Client: The residue that stands out at this site is a helical glutamate of the target, held by a whole stretch of one nanobody loop. The target is the archaeal small ribosomal subunit protein eS17, or possibly one domain of it.

Target sequence: MGRVKPKYIKSLARRLLETYPDKFTDSFEENKKAVAQLADIPSKTVRNKVAGYITRLVKRLKTQEKTESAA

Starting nanobody: QVQLQESGGGLVQPGGSLRLSCAASGRTSSTYPMGWFRQAPGKGREFVASIGRFGITTDYTDSVKGRFTISRDNAKNTMYLQMNNLKPEDTATYYCARSTTLRISRNEEDYDHWGQGTQVTVSS

Consultant: That glutamate is E18, numbering each chain sequentially rather than by an antibody scheme. It hydrogen-bonds to the backbone of binder residues 54 to 57 in CDR2. CDR1 reaches the target's C-terminal end around E68, while CDR3 meets its P21 and D22. All structures and outcomes here are computed predictions, and none comes from an assay.

Client: The first round is G52N. The binder's G52, in CDR2, only grazes the target's E18.

Consultant: Predicted binding is weaker, and the variant has no reliable placement on the target. There may be little room for a side chain here. The starting sequence remains the working design.

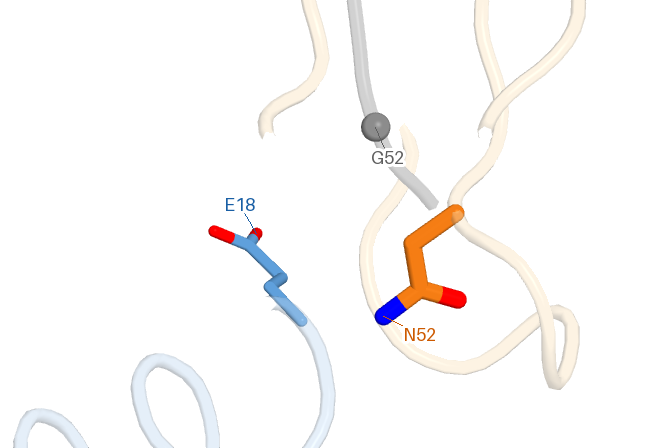
G52N near E18, with the old side chain gray, the new one orange and target residues blue. Throughout, dashed lines are the polar contacts of just the one model drawn; the description keeps to bonds found in a majority of the models.

Client: What about Y32K in CDR1, where the tyrosine brushes the target's E65?

Consultant: This is expected to be a stronger binder, and it becomes the working design. K32 also only brushes E65, but the binder's R98 gains a salt bridge to the target's E68. A positive charge plausibly suits this acidic patch.

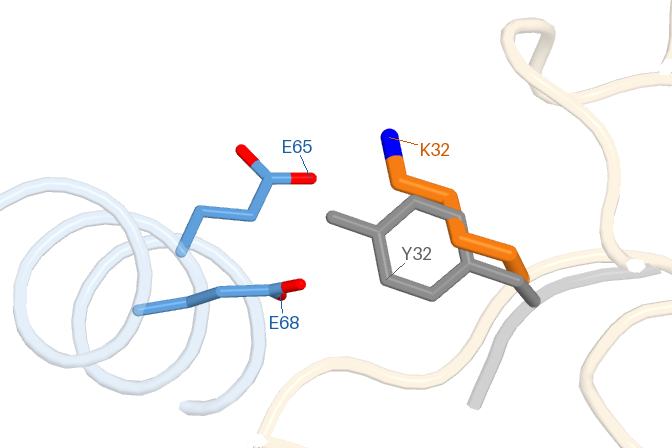
Y32K with the target's E65 and E68.

Client: Next is I56Q. This CDR2 isoleucine rests against the target's R14 and R15, and its backbone bonds to E18.

Consultant: The predicted effect is strongly negative, with no trustworthy bound arrangement. Arginine has a hydrocarbon stem beneath its charged tip, and a polar amide may cover such stems poorly.

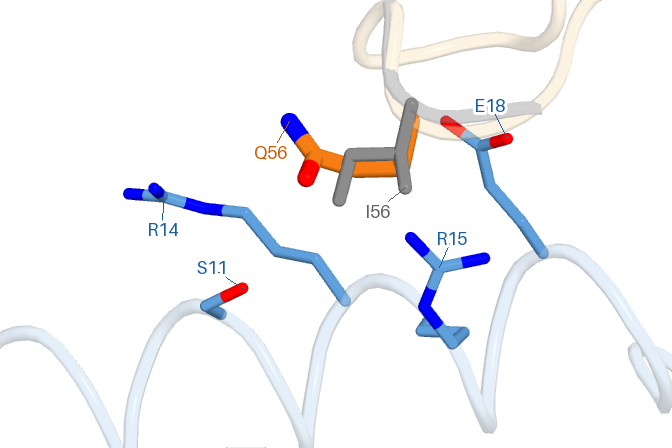
I56Q laid onto the earlier design's pose, with the target's S11, R14, R15 and E18.

Client: And I56L, at the same spot against the two arginines?

Consultant: Predicted binding is essentially unchanged, so I56 stays. Leucine keeps both arginine contacts and the backbone bond, and also leans on E18. Similar size and greasiness seem sufficient.

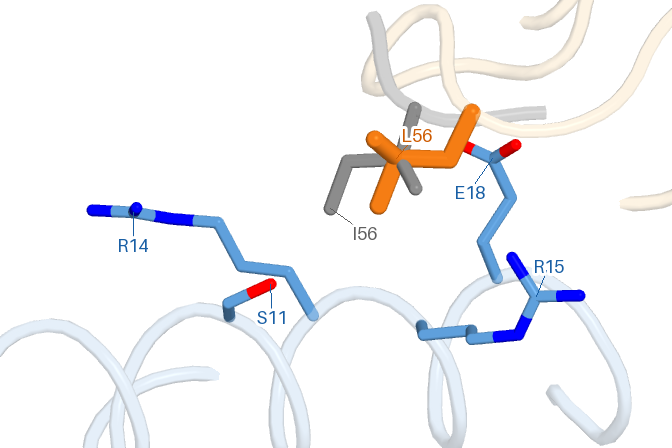
I56L with the target's S11, R14, R15 and E18.

Client: R98K alters the CDR3 arginine that pairs with the target's E68. What follows?

Consultant: The predicted effect is neutral, and R98 is retained. Lysine makes no lasting contact with the target, so that salt bridge appears dispensable, at least while the positive charge remains.

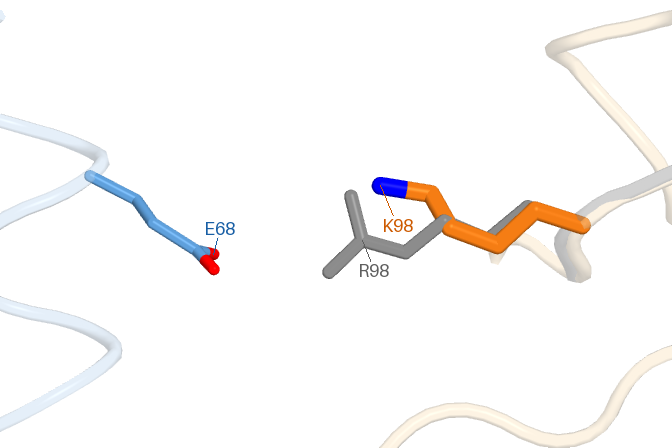
R98K with the target's E68.

Client: How does R53I fare? The CDR2 arginine lies against the target's L61.

Consultant: Predicted binding is stronger, so it joins Y32K in the working design. I53 keeps the L61 contact and adds a backbone hydrogen bond to E18. The binder's T31 settles against L61 and Q64, and its T57 against E18, though its S30 loses a bond to E68. A nonpolar side chain is probably a better neighbor for leucine than a charged one.

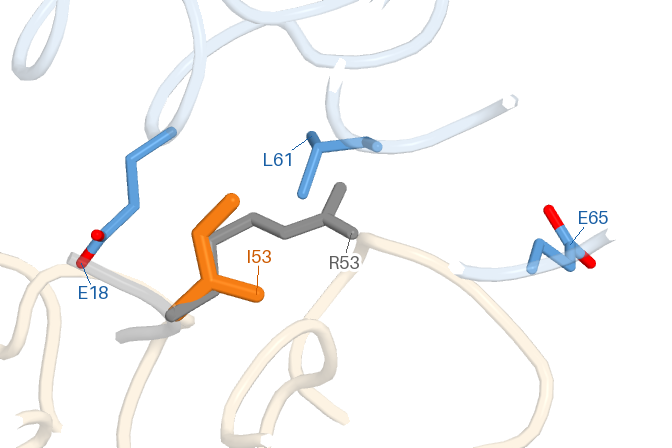
R53I with the target's E18, L61 and E65.

Client: I56D puts an acid where isoleucine meets the target's R14 and R15.

Consultant: That is expected to be a weaker binder. Aspartate forms a salt bridge with R14 and keeps the backbone bond, but leaves R15. The charge pair apparently cannot repay the lost nonpolar surface.

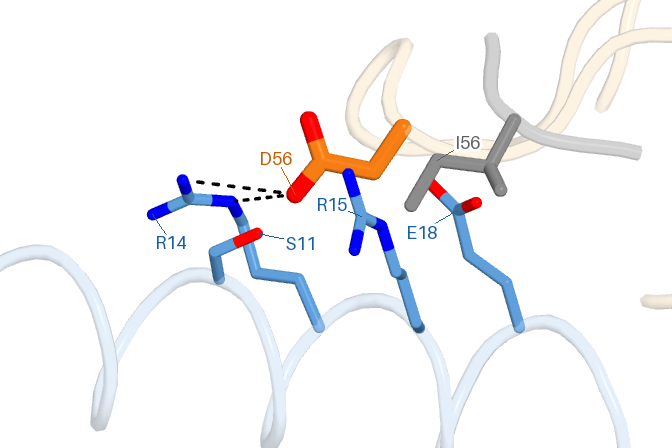
I56D with the target's S11, R14, R15 and E18.

Client: What of I53V, shortening the residue that touches the target's L61 and bonds to E18?

Consultant: Predicted binding is about the same, and I53 stays. Valine only skims both residues, suggesting that the earlier gain owes more to replacing arginine with something nonpolar than to isoleucine's particular contacts.

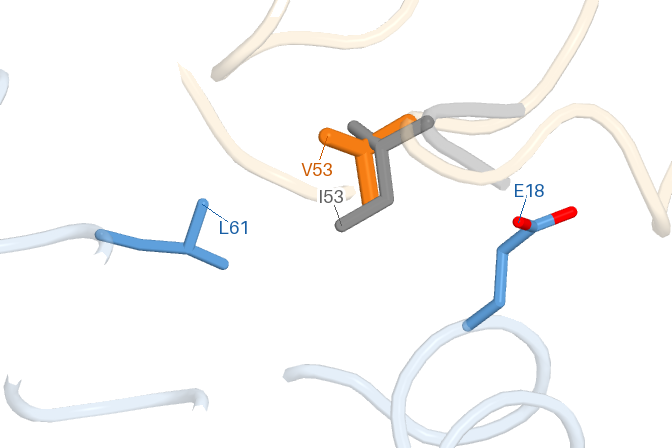
I53V with the target's E18 and L61.

Client: I56G removes the side chain lying against the target's R14 and R15.

Consultant: The predicted effect is negative. The backbone bond to E18 survives, and the binder's T31 gains a hydrogen bond to Q64, but both arginine contacts vanish. The side chain seems to contribute in its own right.

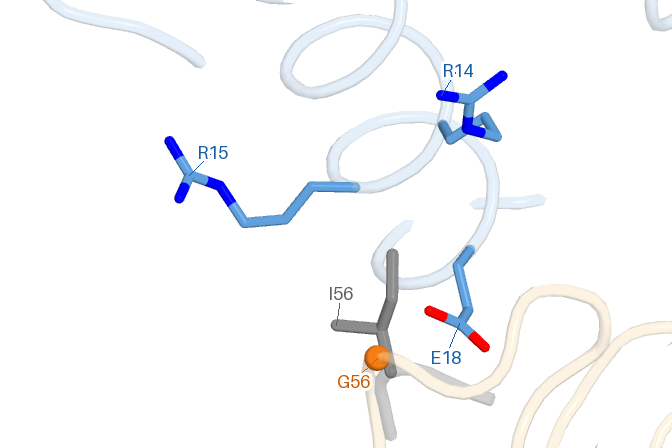
I56G with the target's R14, R15 and E18.

Client: Now F54I. This CDR2 phenylalanine touches the target's R14, L17, E18 and L57, with a backbone bond to E18.

Consultant: Predicted binding is much weaker, and no dependable pose emerges. Isoleucine is nonpolar too, but probably lacks the reach and flat face to span those residues.

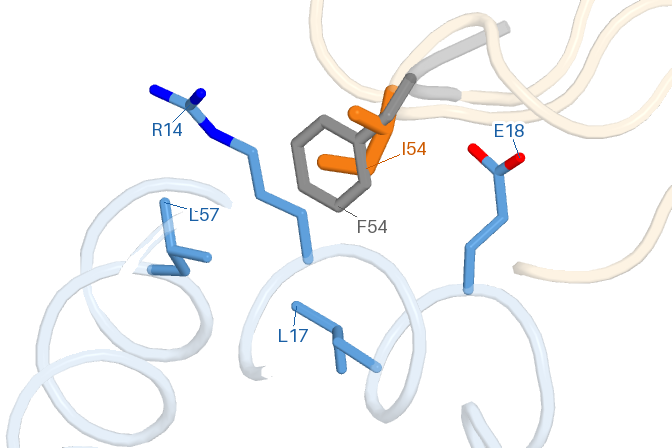
F54I with the target's R14, L17, E18 and L57.

Client: And I56K, in place of the isoleucine on the target's arginine pair?

Consultant: It is expected to be a weaker binder. Lysine touches R14, R15 and E18 and hydrogen-bonds to the target's S11, while the binder's T31 loses L61. Despite the added contacts, a positive charge beside two arginines is likely unfavorable.

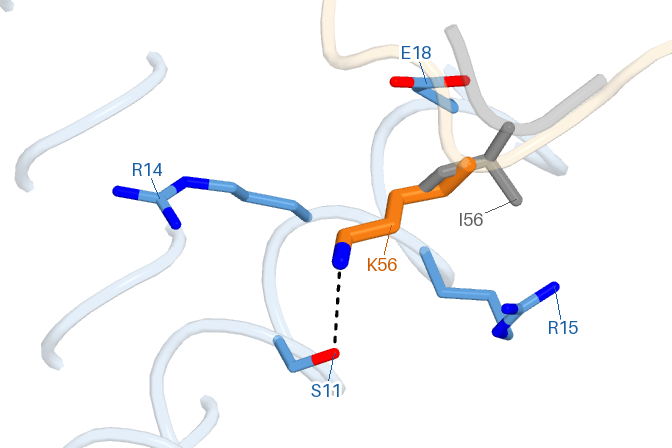
I56K with the target's S11, R14, R15 and E18.

Client: G52R replaces the glycine that grazes the target's E18 with an arginine.

Consultant: The predicted effect is strongly negative. R52 lies against E18 and bonds to its backbone, but the binder's I53 loses its bond to E18 and T57 its close fit there. As with asparagine, added bulk may disturb the loop's grip.

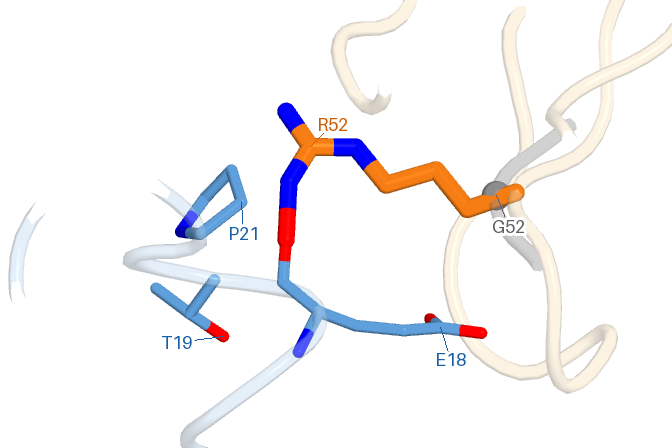
G52R with the target's E18, T19 and P21.

Client: What about I56T, keeping the branched shape that sits against the target's R14 and R15?

Consultant: Predicted binding is weaker. Threonine adds a hydrogen bond to E18 but gives up both arginines, and CDR1 rearranges its contacts around the target's L61, Q64 and E68. Branching alone seems a poor substitute for nonpolar bulk.

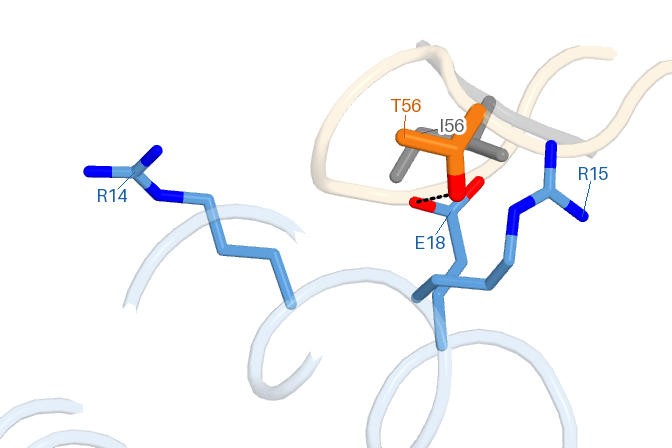
I56T with the target's R14, R15 and E18.

Client: R27P is in CDR1. The arginine touches the target's A71 in the starting design, but has no consistent partner in the working design.

Consultant: The predicted effect is neutral, so R27 remains. Proline finds no partner either, which fits a position at the margin of the interface.

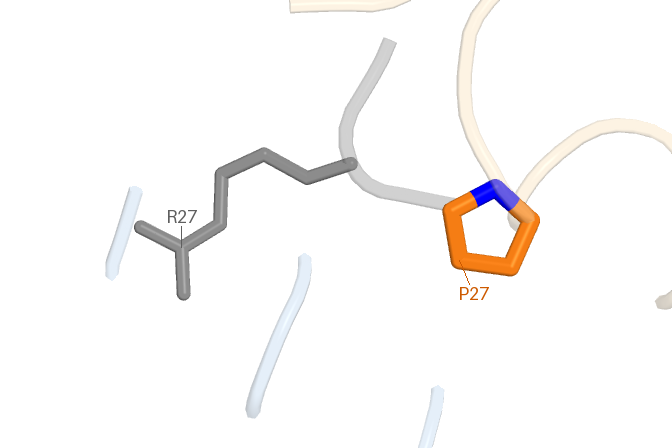
R27P, with the old binder laid onto the new pose and no target residue near enough to draw.

Client: F54H puts a different ring where phenylalanine meets the target's R14, L17, E18 and L57.

Consultant: This is expected to be a much weaker binder. Histidine keeps R14 and the backbone bond but loses both leucines, even as the binder's I53 moves against E18. A smaller, polar ring presumably suits this greasy patch badly.

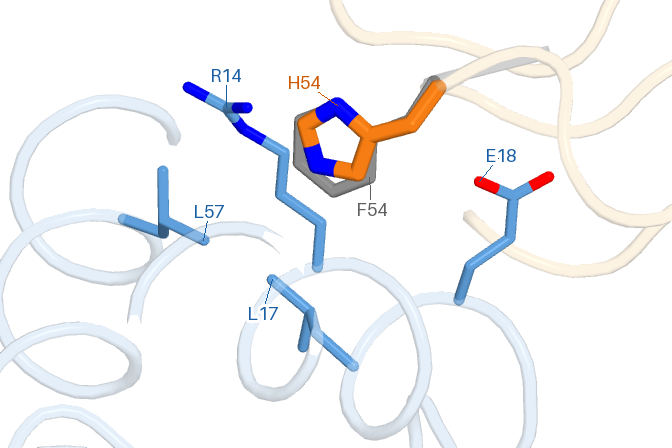
F54H with the target's R14, L17, E18 and L57.

Client: And F54L, with leucine facing those same four target residues?

Consultant: Predicted binding is far weaker, without a credible pose. Taken with isoleucine and histidine, this suggests the position needs a ring that is both large and nonpolar.

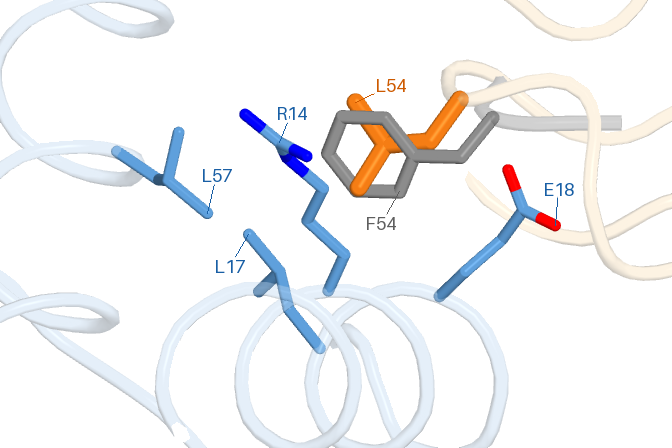
F54L with the target's R14, L17, E18 and L57.

Client: S29V changes a CDR1 serine that has no persistent contact with the target.

Consultant: The predicted effect is positive, and the working design takes the mutation. Valine itself only skims the target's Q64 and E68. However, the binder's framework V2 now meets E68, S30 bonds to E68 through its backbone, and T28 shifts from E68 to T67, while T31 loses its snug fit against L61 and Q64. Valine may act by reshaping the loop, though the contacts do not settle this.

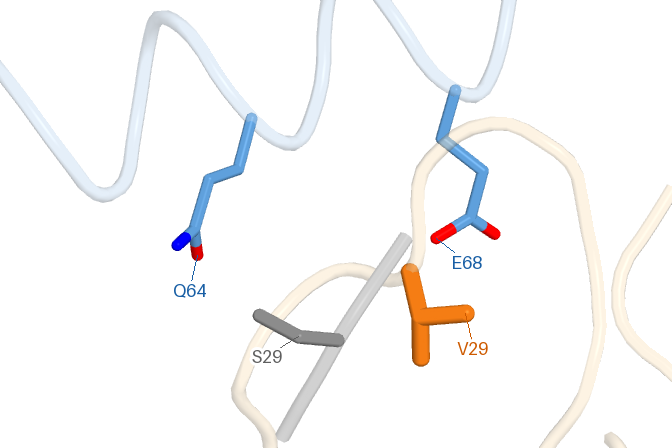
S29V with the target's Q64 and E68.

Client: Which design comes out best overall?

Consultant: S29V+Y32K+R53I, which is expected to be a much stronger binder than the start. In its confidently modelled interface, K32 forms a salt bridge with the target's E65, and S30 and T31 hydrogen-bond to Q64.

Final sequence: QVQLQESGGGLVQPGGSLRLSCAASGRTVSTKPMGWFRQAPGKGREFVASIGIFGITTDYTDSVKGRFTISRDNAKNTMYLQMNNLKPEDTATYYCARSTTLRISRNEEDYDHWGQGTQVTVSS

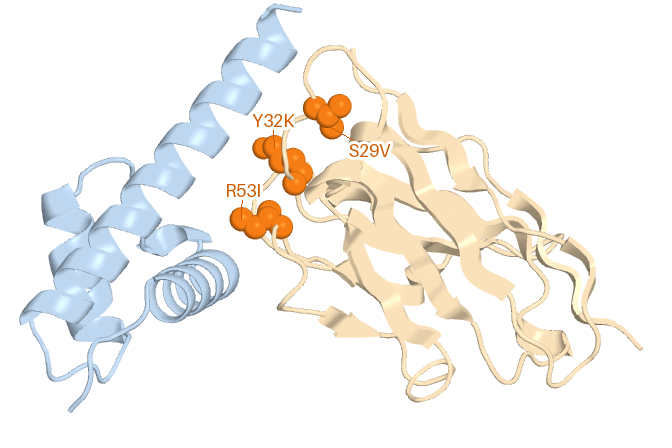
The whole final complex, with the target pale blue, the binder pale orange and side chains that differ from the start as orange spheres.

Client: So what does this target want from a binder?

Consultant: The predictions favor a CDR2 backbone wrapped around the target's E18, with glycine left at binder position 52. Position 54 needs phenylalanine, among the residues tried, to reach the target's L17 and L57. Position 56 wants isoleucine or leucine against R14 and R15, and position 53 favors isoleucine or valine over arginine near L61.

In CDR1, they favor valine at 29 and lysine at 32, toward the target's acidic C-terminal end, while positions 27 and 98 tolerate the swaps tried. The binder's L102 and R103 keep their hold on the target's P21 and D22, though no mutation tests them.

The predictions argue against bulk at 52, smaller side chains at 54, and polar, charged or absent side chains at 56, even when the replacement offers a new hydrogen bond or salt bridge.